The target is anaerobic nitrite reductase Hb2 from Phaseoleae.

Target sequence: MTTTLERGFSEEQEALVVKSWNVMKKNSGELGLKFFLKIFEIAPSAQKLFSFLRDSTVPLEQNPKLKPHAVSVFVMTCDSAVQLRKAGKVTVRESNLKKLGATHFRTGVANEHFEVTKFALLETIKEAVPEMWSPAMKNAWGEAYDQLVDAIKSEMKPPSS

Starting minibinder sequence: QKFSPELRFVRENLDPLSFLYFLIMLVRAYYLLFLRRRRARGGGDDDDDDDEAKKMKKRFKKAEKMFKKEYKKLKKEAKKQ

Modelled complex:
């Protein structure tokens, strides 16, 4: 299975994403945490994702186990989006992701969950690099994220019979 | 209102299991893209690439273990409900 970046992701959009990511990754620890806190603001039930949050009595932003998880997701999301464009196309190994993708994920529900993450991501970037933020920057990151999600979602479908 | 109807629905009905599954998929996609980048650089036998690959494999394993652990816990809890 092959996903391409040709659906309107220009060289200008790629440059915006790459330049802003290079700036942001220097502070990925703080930005990763902010990213997850925004997800939890939008969807408080998302705190149920992690056992250490369900059992915790400390404020969310002070939980020492949250930050490493949040940073991992943030860095991997952003770096994956950058790598999608640099590679010129996305080829994700189908057999590895098919095992995970064959489990129980309806497209409609997945779209709503991905939109929460997209909104939180874009708001995090806006706050992280306000001097670079513009409608063009928002569109560039939004498109990069959408293409990454589309590649992942294509692995969640059963292979054609 | 601050949230669209779609976001408000997710706010009250987010399925943590599906979201953790998505996070695991992100971790694997990230690693696969990394491996593809290494091969594109000319075969992957450069000593600098070997150190970078070792660091990336460690990050991948750590992240995957963290999310799979939480996924299994939540899946077991969901079955009790």
């Amino acid at each position: 299975m092959t996903t391409t970046l040709e659906r309107g992701f220009s060289e200008e959009q790629e440059a915006l994403v790459v330049k802003s990511w290079n700036v942001m990754k220097k502070n990925s620890g703080e930005l990763g945490l902010k990213f997850f806190l925004k997800i939890f603001e939008i969807a408080p039930s998302a705190q149920k994702l992690f056992s250490f949050l369900r059992d915790s009595t400390v404020p969310l932003e002070q939980n020492p186990k949250l930050k490493p998880h949040a940073v991992s997701v943030f860095v991997m999301t952003c770096d994956s989006a950058v790598q999608l464009r640099k590679a010129g196309k996305v080829t994700v190994r189908e057999s590895n992701l098919k095992k995970l993708g064959a489990t129980h994920f309806r497209t409609g529900v997945a779209n709503e969950h991905f939109e929460v993450t997209k909104f939180a991501l874009l708001e995090t970037i806006k706050e992280a690099v306000p001097e670079m933020w513009s409608p063009a920057m928002k569109n560039a990151w939004g498109e990069a994220y959408d293409q990454l999600v589309d590649a992942i979602k294509s692995e969640m479908k059963p292979p054609s019979s | 209102q601050k949230f669209s109807p779609e976001l408000r629905f997710v706010r009250e009905n987010l399925d943590p299991l599906s979201f953790l599954y998505f996070l695991i998929m992100l971790v694997r996609a990230y690693y696969l893209l990394f491996l593809r980048r290494r091969r594109a650089r000319g075969g992957g036998d450069d000593d600098d690439d070997d150190d970078e690959a070792k660091k990336m494999k460690k990050r991948f394993k750590k992240a995957e273990k963290m999310f799979k652990k939480e996924y299994k816990k939540l899946k077991k809890e969901a079955k009790k409900q």

Every binding outcome here is computed from a predicted structure, and nothing is measured.

Compared with the starting design, our first template, the mutant carrying F19D+L20I shows a large loss of predicted affinity. In the binder's second helix, Phe19 rests against target Ile39 and Leu49, and Leu20 also touches Leu49. After the swaps, the binder cannot be placed reliably on the target. Pushing a charged aspartate into this greasy patch is the likely cause, though the two swaps cannot be judged separately. Neither is kept.

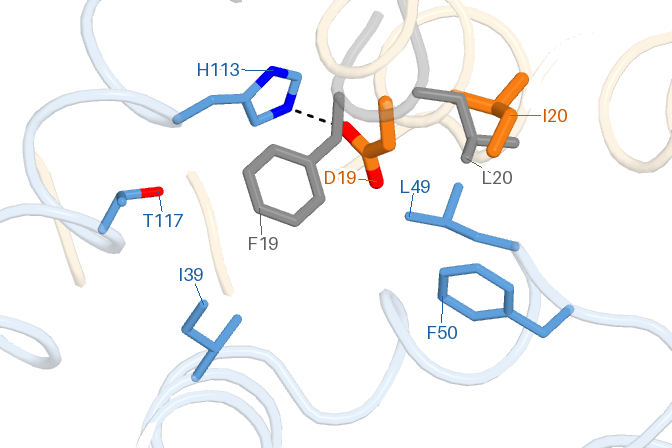
F19D+L20I near target Ile39, Leu49 and Phe50, with old side chains in gray, new ones in orange and target residues in blue. In every panel, a dashed line is a polar contact in that particular model; the text follows the consensus of the predictions, so the two can differ.

For this binder, F3L is predicted to be binding-neutral. Phe3, in the loop before the first helix, touches target Ile42, whereas leucine meets target Phe119. Elsewhere, binder Tyr30 loses its hydrogen bond to target Asp79. One hydrophobic contact seems to stand in for another, and the template stays as it is.

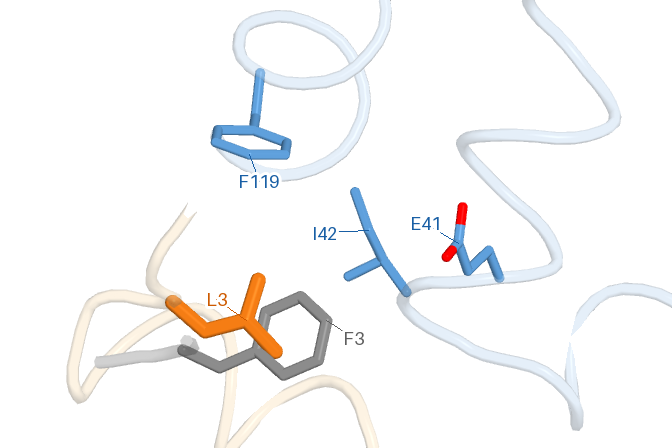
F3L with target Glu41, Ile42 and Phe119.

Once L14F is made, the binder is expected to grip the target more tightly than the template does. Position 14 lies in the loop between the first two helices, and both side chains contact target Ala43, Ala46 and His113. The larger ring may cover the small alanines more fully, but it finds no new partner, and binder Phe19 loses touch with target Ile39. This mutant becomes the template.

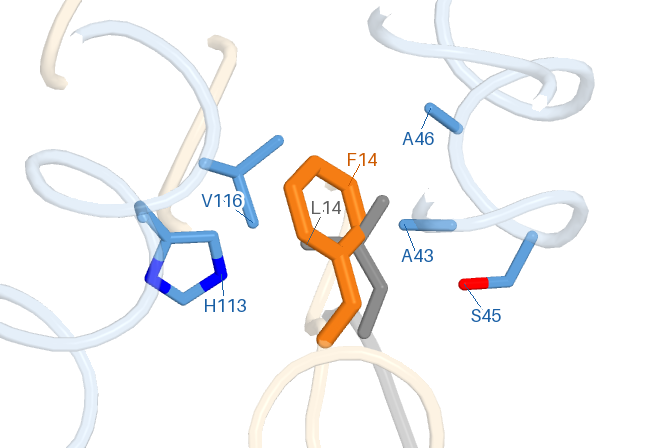
L14F with target Ala43, Ala46 and His113.

The modelled grip of the L17I mutant loosens. Neither leucine nor isoleucine makes a lasting target contact from this spot in the second helix, so contacts do not explain the loss. Isoleucine branches close to the backbone and may suit the helix less well. Leu17 stays.

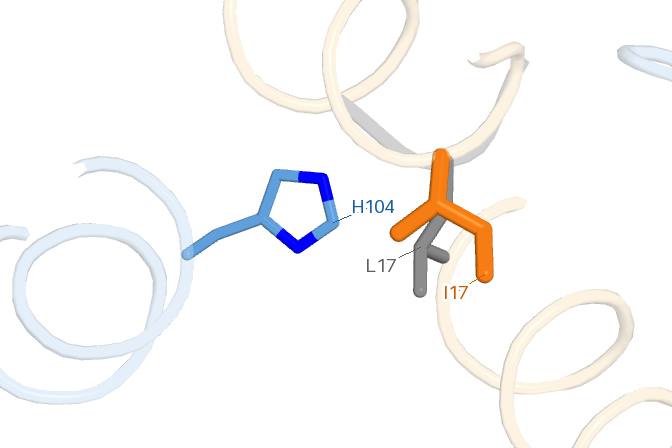
L17I with target His104.

Relative to the template, the binder carrying L74A shows a large drop in predicted affinity. Leu74, in the third helix, only grazes target Lys48 and Arg54, and alanine holds no contact. Elsewhere, binder Pro16 parts from target Lys48 and binder Phe22 from target Ile152, although binder Phe19 regains target Ile39. Leu74 may support the binder's own packing and so position other residues. It is retained.

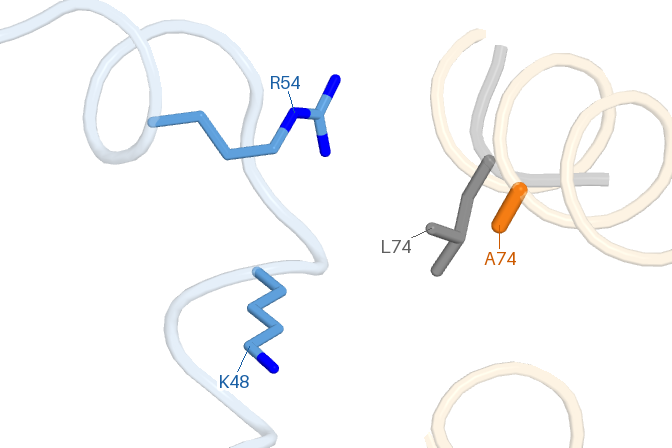
L74A with target Lys48 and Arg54.

The swap F19W hinders predicted binding. In the template, Phe19 lies against target Leu49 and His113. Tryptophan keeps both, adds target Phe36, Ile39 and Ala46, and forms a hydrogen bond to target Thr117. More contacts need not mean a better fit: the bulky double ring may crowd the pocket, though the contacts themselves show no penalty. The template keeps Phe19.

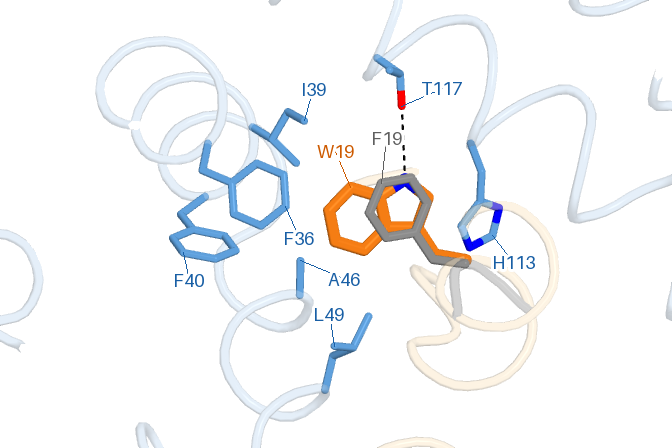
F19W with target Phe36, Ile39, Ala46, Leu49, His113 and Thr117.

With L20R in place, the binder is expected to hold the target far more loosely than the template does. Leu20 makes a nonpolar contact with target Leu49, while the arginine mutant has no dependable bound arrangement. Burying a charge without a partner is costly, which probably explains the result and echoes the mutant with aspartate next door. The swap is dropped.

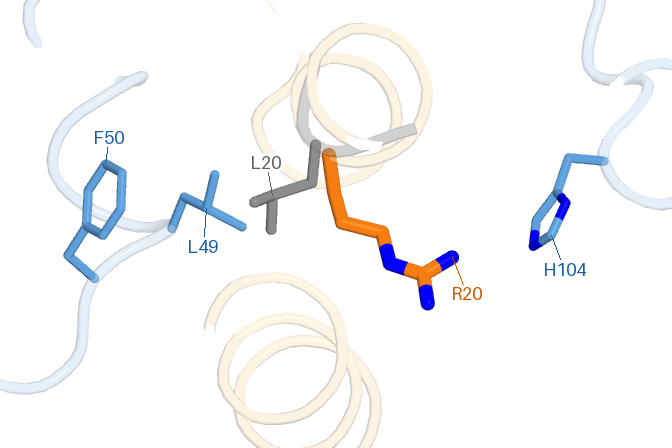
L20R with target Leu49, Phe50 and His104.

The computed grip of the K68R mutant neither tightens nor loosens. Lys68, in the third helix, has no regular partner on the target. Arginine reaches target Leu100, and binder Arg28 settles against target Leu97. The swap preserves the positive charge, and these added contacts appear to be worth little. The template is unchanged.

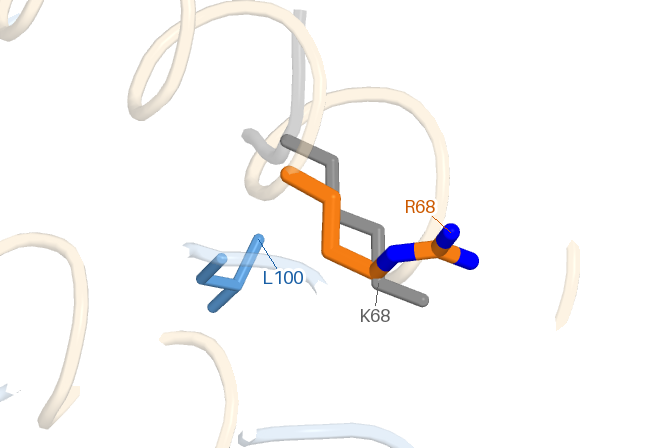
K68R with target Leu100.

Against the template, the F9P+R28A mutant shows a steep fall in predicted affinity. Phe9, in the first helix, leans on target Glu112, whereas proline only brushes target Ile42. Binder Phe3 also loses Ile42, and binder Val10 loses target Glu112 and Val116. In the second helix, Ala28 contacts target Leu97, which Arg28 hardly reached. Proline lacks the backbone NH that a helix relies on, so a disturbed first helix is plausible, but neither swap is tested alone. Both are discarded.

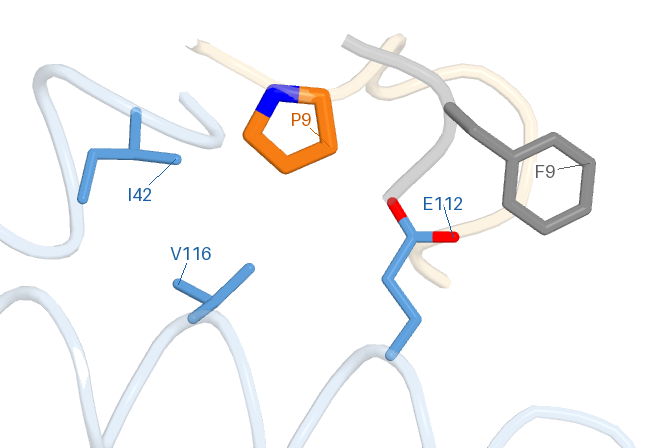
F9P with target Ile42, Glu112 and Val116.

Together, Y30L+R59Y help predicted binding. In the second helix, Tyr30 touches target Met76 and Asp79, while leucine keeps Met76 and trades the acid for target Thr77 and Leu148. In the third helix, Arg59 has no stable contact, but tyrosine lies across target Ser72, Val75 and Met76, with a backbone hydrogen bond to Ser72.

The whole binder also shifts. Its Phe3, Phe19 and Leu20 gain target Phe119, Ile39 and Phe50, respectively, while its Phe14 and Asp15 let go of target His113 and its Pro16 loses its packing with target Lys48. Better nonpolar coverage around Met76 may explain the gain, but the credit belongs to the pair. Both swaps enter the template.

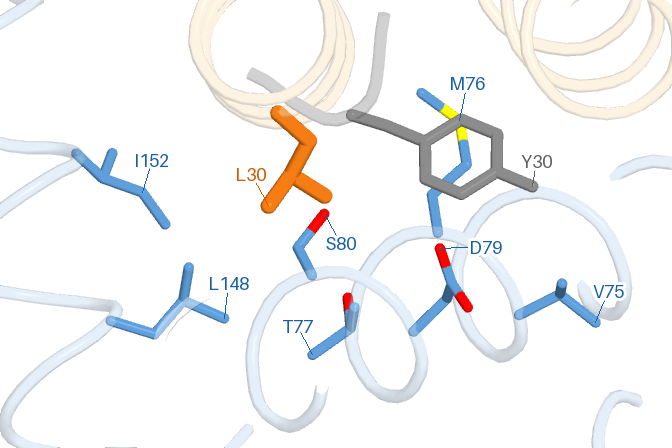
Y30L with target Met76, Thr77, Asp79 and Leu148.

After L20F, the binder is predicted to grip more loosely than the new template. Leucine and phenylalanine both contact target Leu49 and Phe50, so the partners alone give no explanation. Being hydrophobic is apparently not enough here, and a rigid ring may fit less comfortably than leucine's smaller branched chain. Leu20 stays.

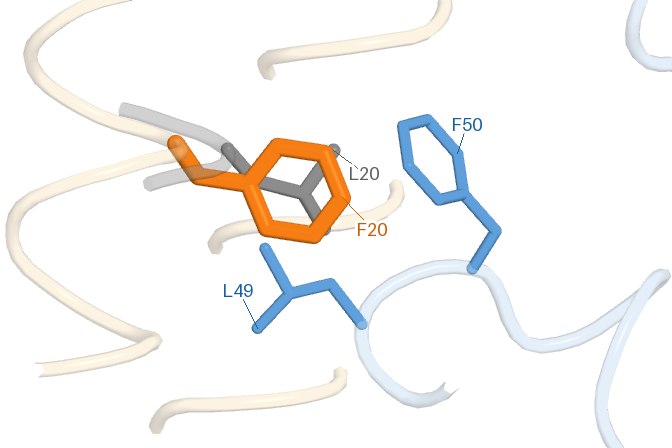
L20F with target Leu49 and Phe50.

The predicted hold of the E52N mutant is about the same as the template's. Glu52, in the third helix, sits near the similarly charged target Asp79. Asparagine removes that pairing and makes no persistent contact of its own. Any repulsion is probably weak, perhaps screened by water. The swap is not carried forward.

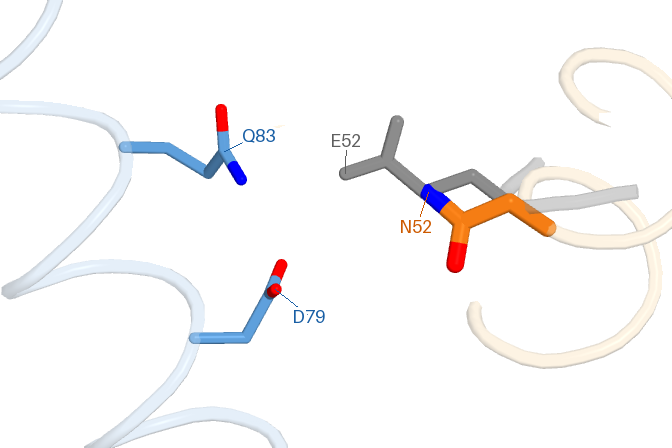
E52N with target Asp79 and Gln83.

In comparison to the template, the binder carrying F19L shows a large loss of computed affinity. Phe19 now contacts target Ile39, Leu49 and His113, and leucine keeps the latter two but falls short of Ile39. Taken with the tryptophan mutant, this suggests a pocket that is particular about size and shape, with leucine too small and tryptophan too large. Phe19 remains.

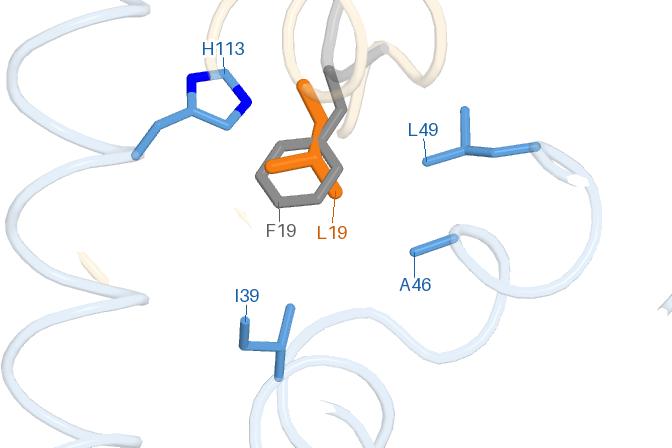
F19L with target Ile39, Leu49 and His113.

For this binder, F22L greatly hinders predicted binding. Phe22, in the second helix, nestles against target His113, Phe114 and Thr117. Leucine keeps the first two and exchanges Thr117 for target Ala110 and Met156. Binder Val10 and Phe14 gain target His113, and binder Leu26 gains target Ile152, but binder Leu23 and Phe67 lose target Phe36 and His69, respectively. A flat ring among the target's aromatic side chains may help seat the whole helix. Phe22 is kept.

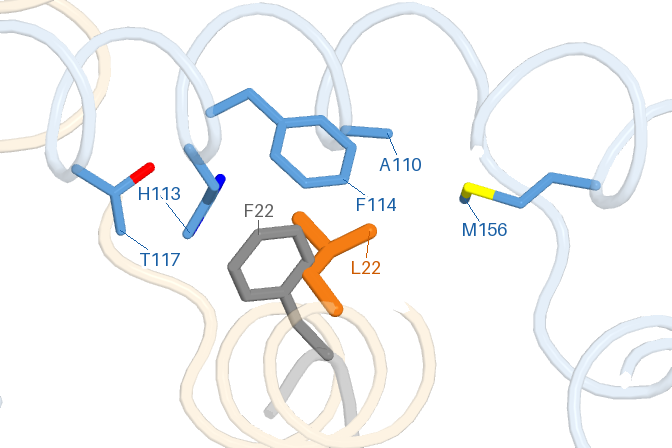
F22L with target Ala110, His113, Phe114, Thr117 and Met156.

Once A63G+E70W is made, the binder is expected to grip far more loosely. Both positions are in the third helix. Ala63 skims target His69 and Ser72, and glycine skims only His69. Glu70 lies along target Phe50, Ser51 and Phe52 and hydrogen-bonds to both the backbone and side chain of Ser51, whereas tryptophan retains only Phe50. Binder Lys73 also loses its bond to Ser51 while gaining contact with Phe52, and binder Leu20 and Phe67 lose Phe50. The broken polar network is a likely cause, though glycine may also destabilize the helix. Neither swap is kept.

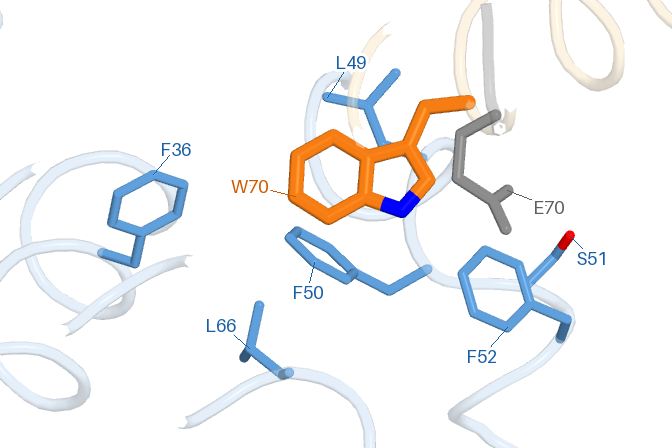
E70W with target Phe50, Ser51 and Phe52.

The modelled grip of the A63T mutant tightens. Where alanine scarcely reaches target His69 and Ser72, threonine sits against both and hydrogen-bonds to each. Its modest extra bulk seems to close a gap, and its hydroxyl suits these polar neighbours. This mutant becomes the template.

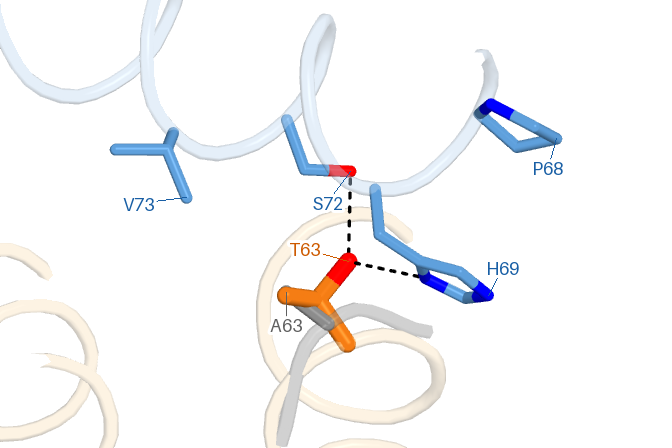
A63T with target His69 and Ser72.

Compared with that template, the binder carrying K62M shows essentially no change in predicted affinity. Lys62, in the third helix, touches target His69, and methionine keeps that contact while adding target Pro68. Either long side chain appears adequate, which suggests that the charge matters little here. Lys62 stays.

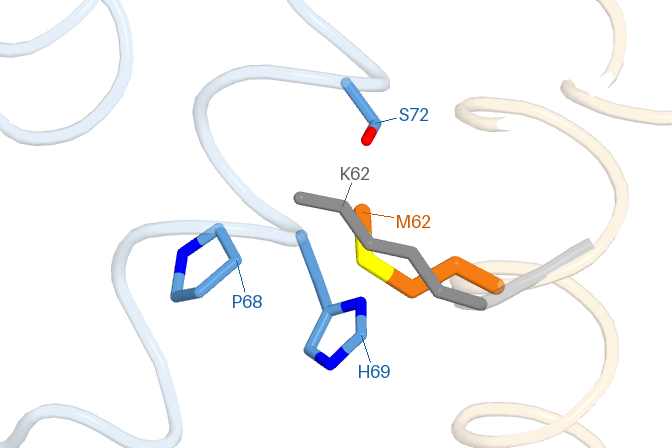
K62M with target Pro68, His69 and Ser72.

The swap P16A severely hinders predicted binding. Pro16, at the start of the second helix, makes only glancing contact with target Ser45, Lys48 and Leu49. Alanine settles onto Leu49, but farther away binder Tyr59 loses target Ser72 and Val75, and binder Glu52 moves away from target Asp79. Proline's rigid backbone may set the turn into the helix and thereby align distant contacts. Pro16 is retained.

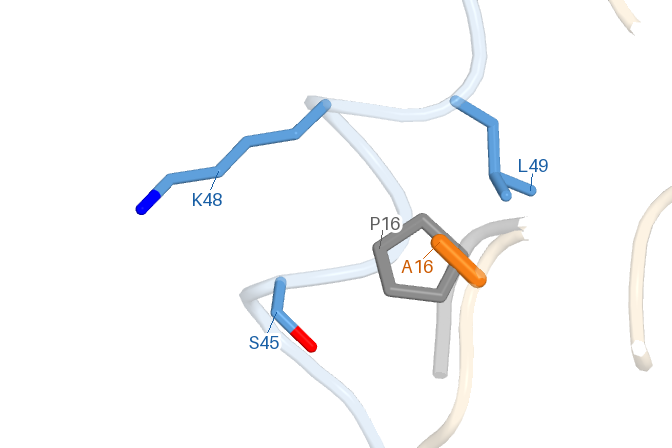
P16A with target Ser45, Lys48 and Leu49.

The best design overall carries L14F+Y30L+R59Y+A63T. It is predicted to bind far better than the starting design, and its interface is modelled with confidence.

Final sequence: QKFSPELRFVRENFDPLSFLYFLIMLVRALYLLFLRRRRARGGGDDDDDDDEAKKMKKYFKKTEKMFKKEYKKLKKEAKKQ

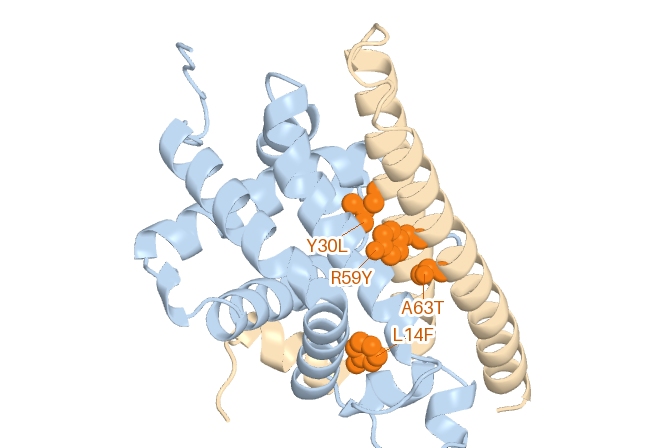
The final complex, with the target in pale blue, the binder in pale orange and the side chains changed by L14F+Y30L+R59Y+A63T as orange spheres.

For this target, the predictions favor a closely fitted hydrophobic centre on the binder's second helix: phenylalanine at 19 against target Ile39, Leu49 and His113, leucine at 20 against target Leu49 and Phe50, and phenylalanine at 22 against target His113, Phe114 and Thr117. They also favor an aromatic ring at binder position 14 over target Ala43 and Ala46, and the pairing of binder Leu30 and Tyr59 around target Met76. Where the target is polar, they favor hydrogen-bonding side chains, namely binder Thr63 for target His69 and Ser72, and probably binder Glu70 and Lys73 for target Ser51.

The predictions argue against charge in the hydrophobic centre, larger side chains at binder positions 19 and 20, and smaller ones at 19 and 22. Proline or glycine within a helix is suspect, although each appears only alongside another swap. Binder Pro16, Leu17 and Leu74 are best preserved: they hardly touch the target, yet the replacement tried for each weakens predicted binding.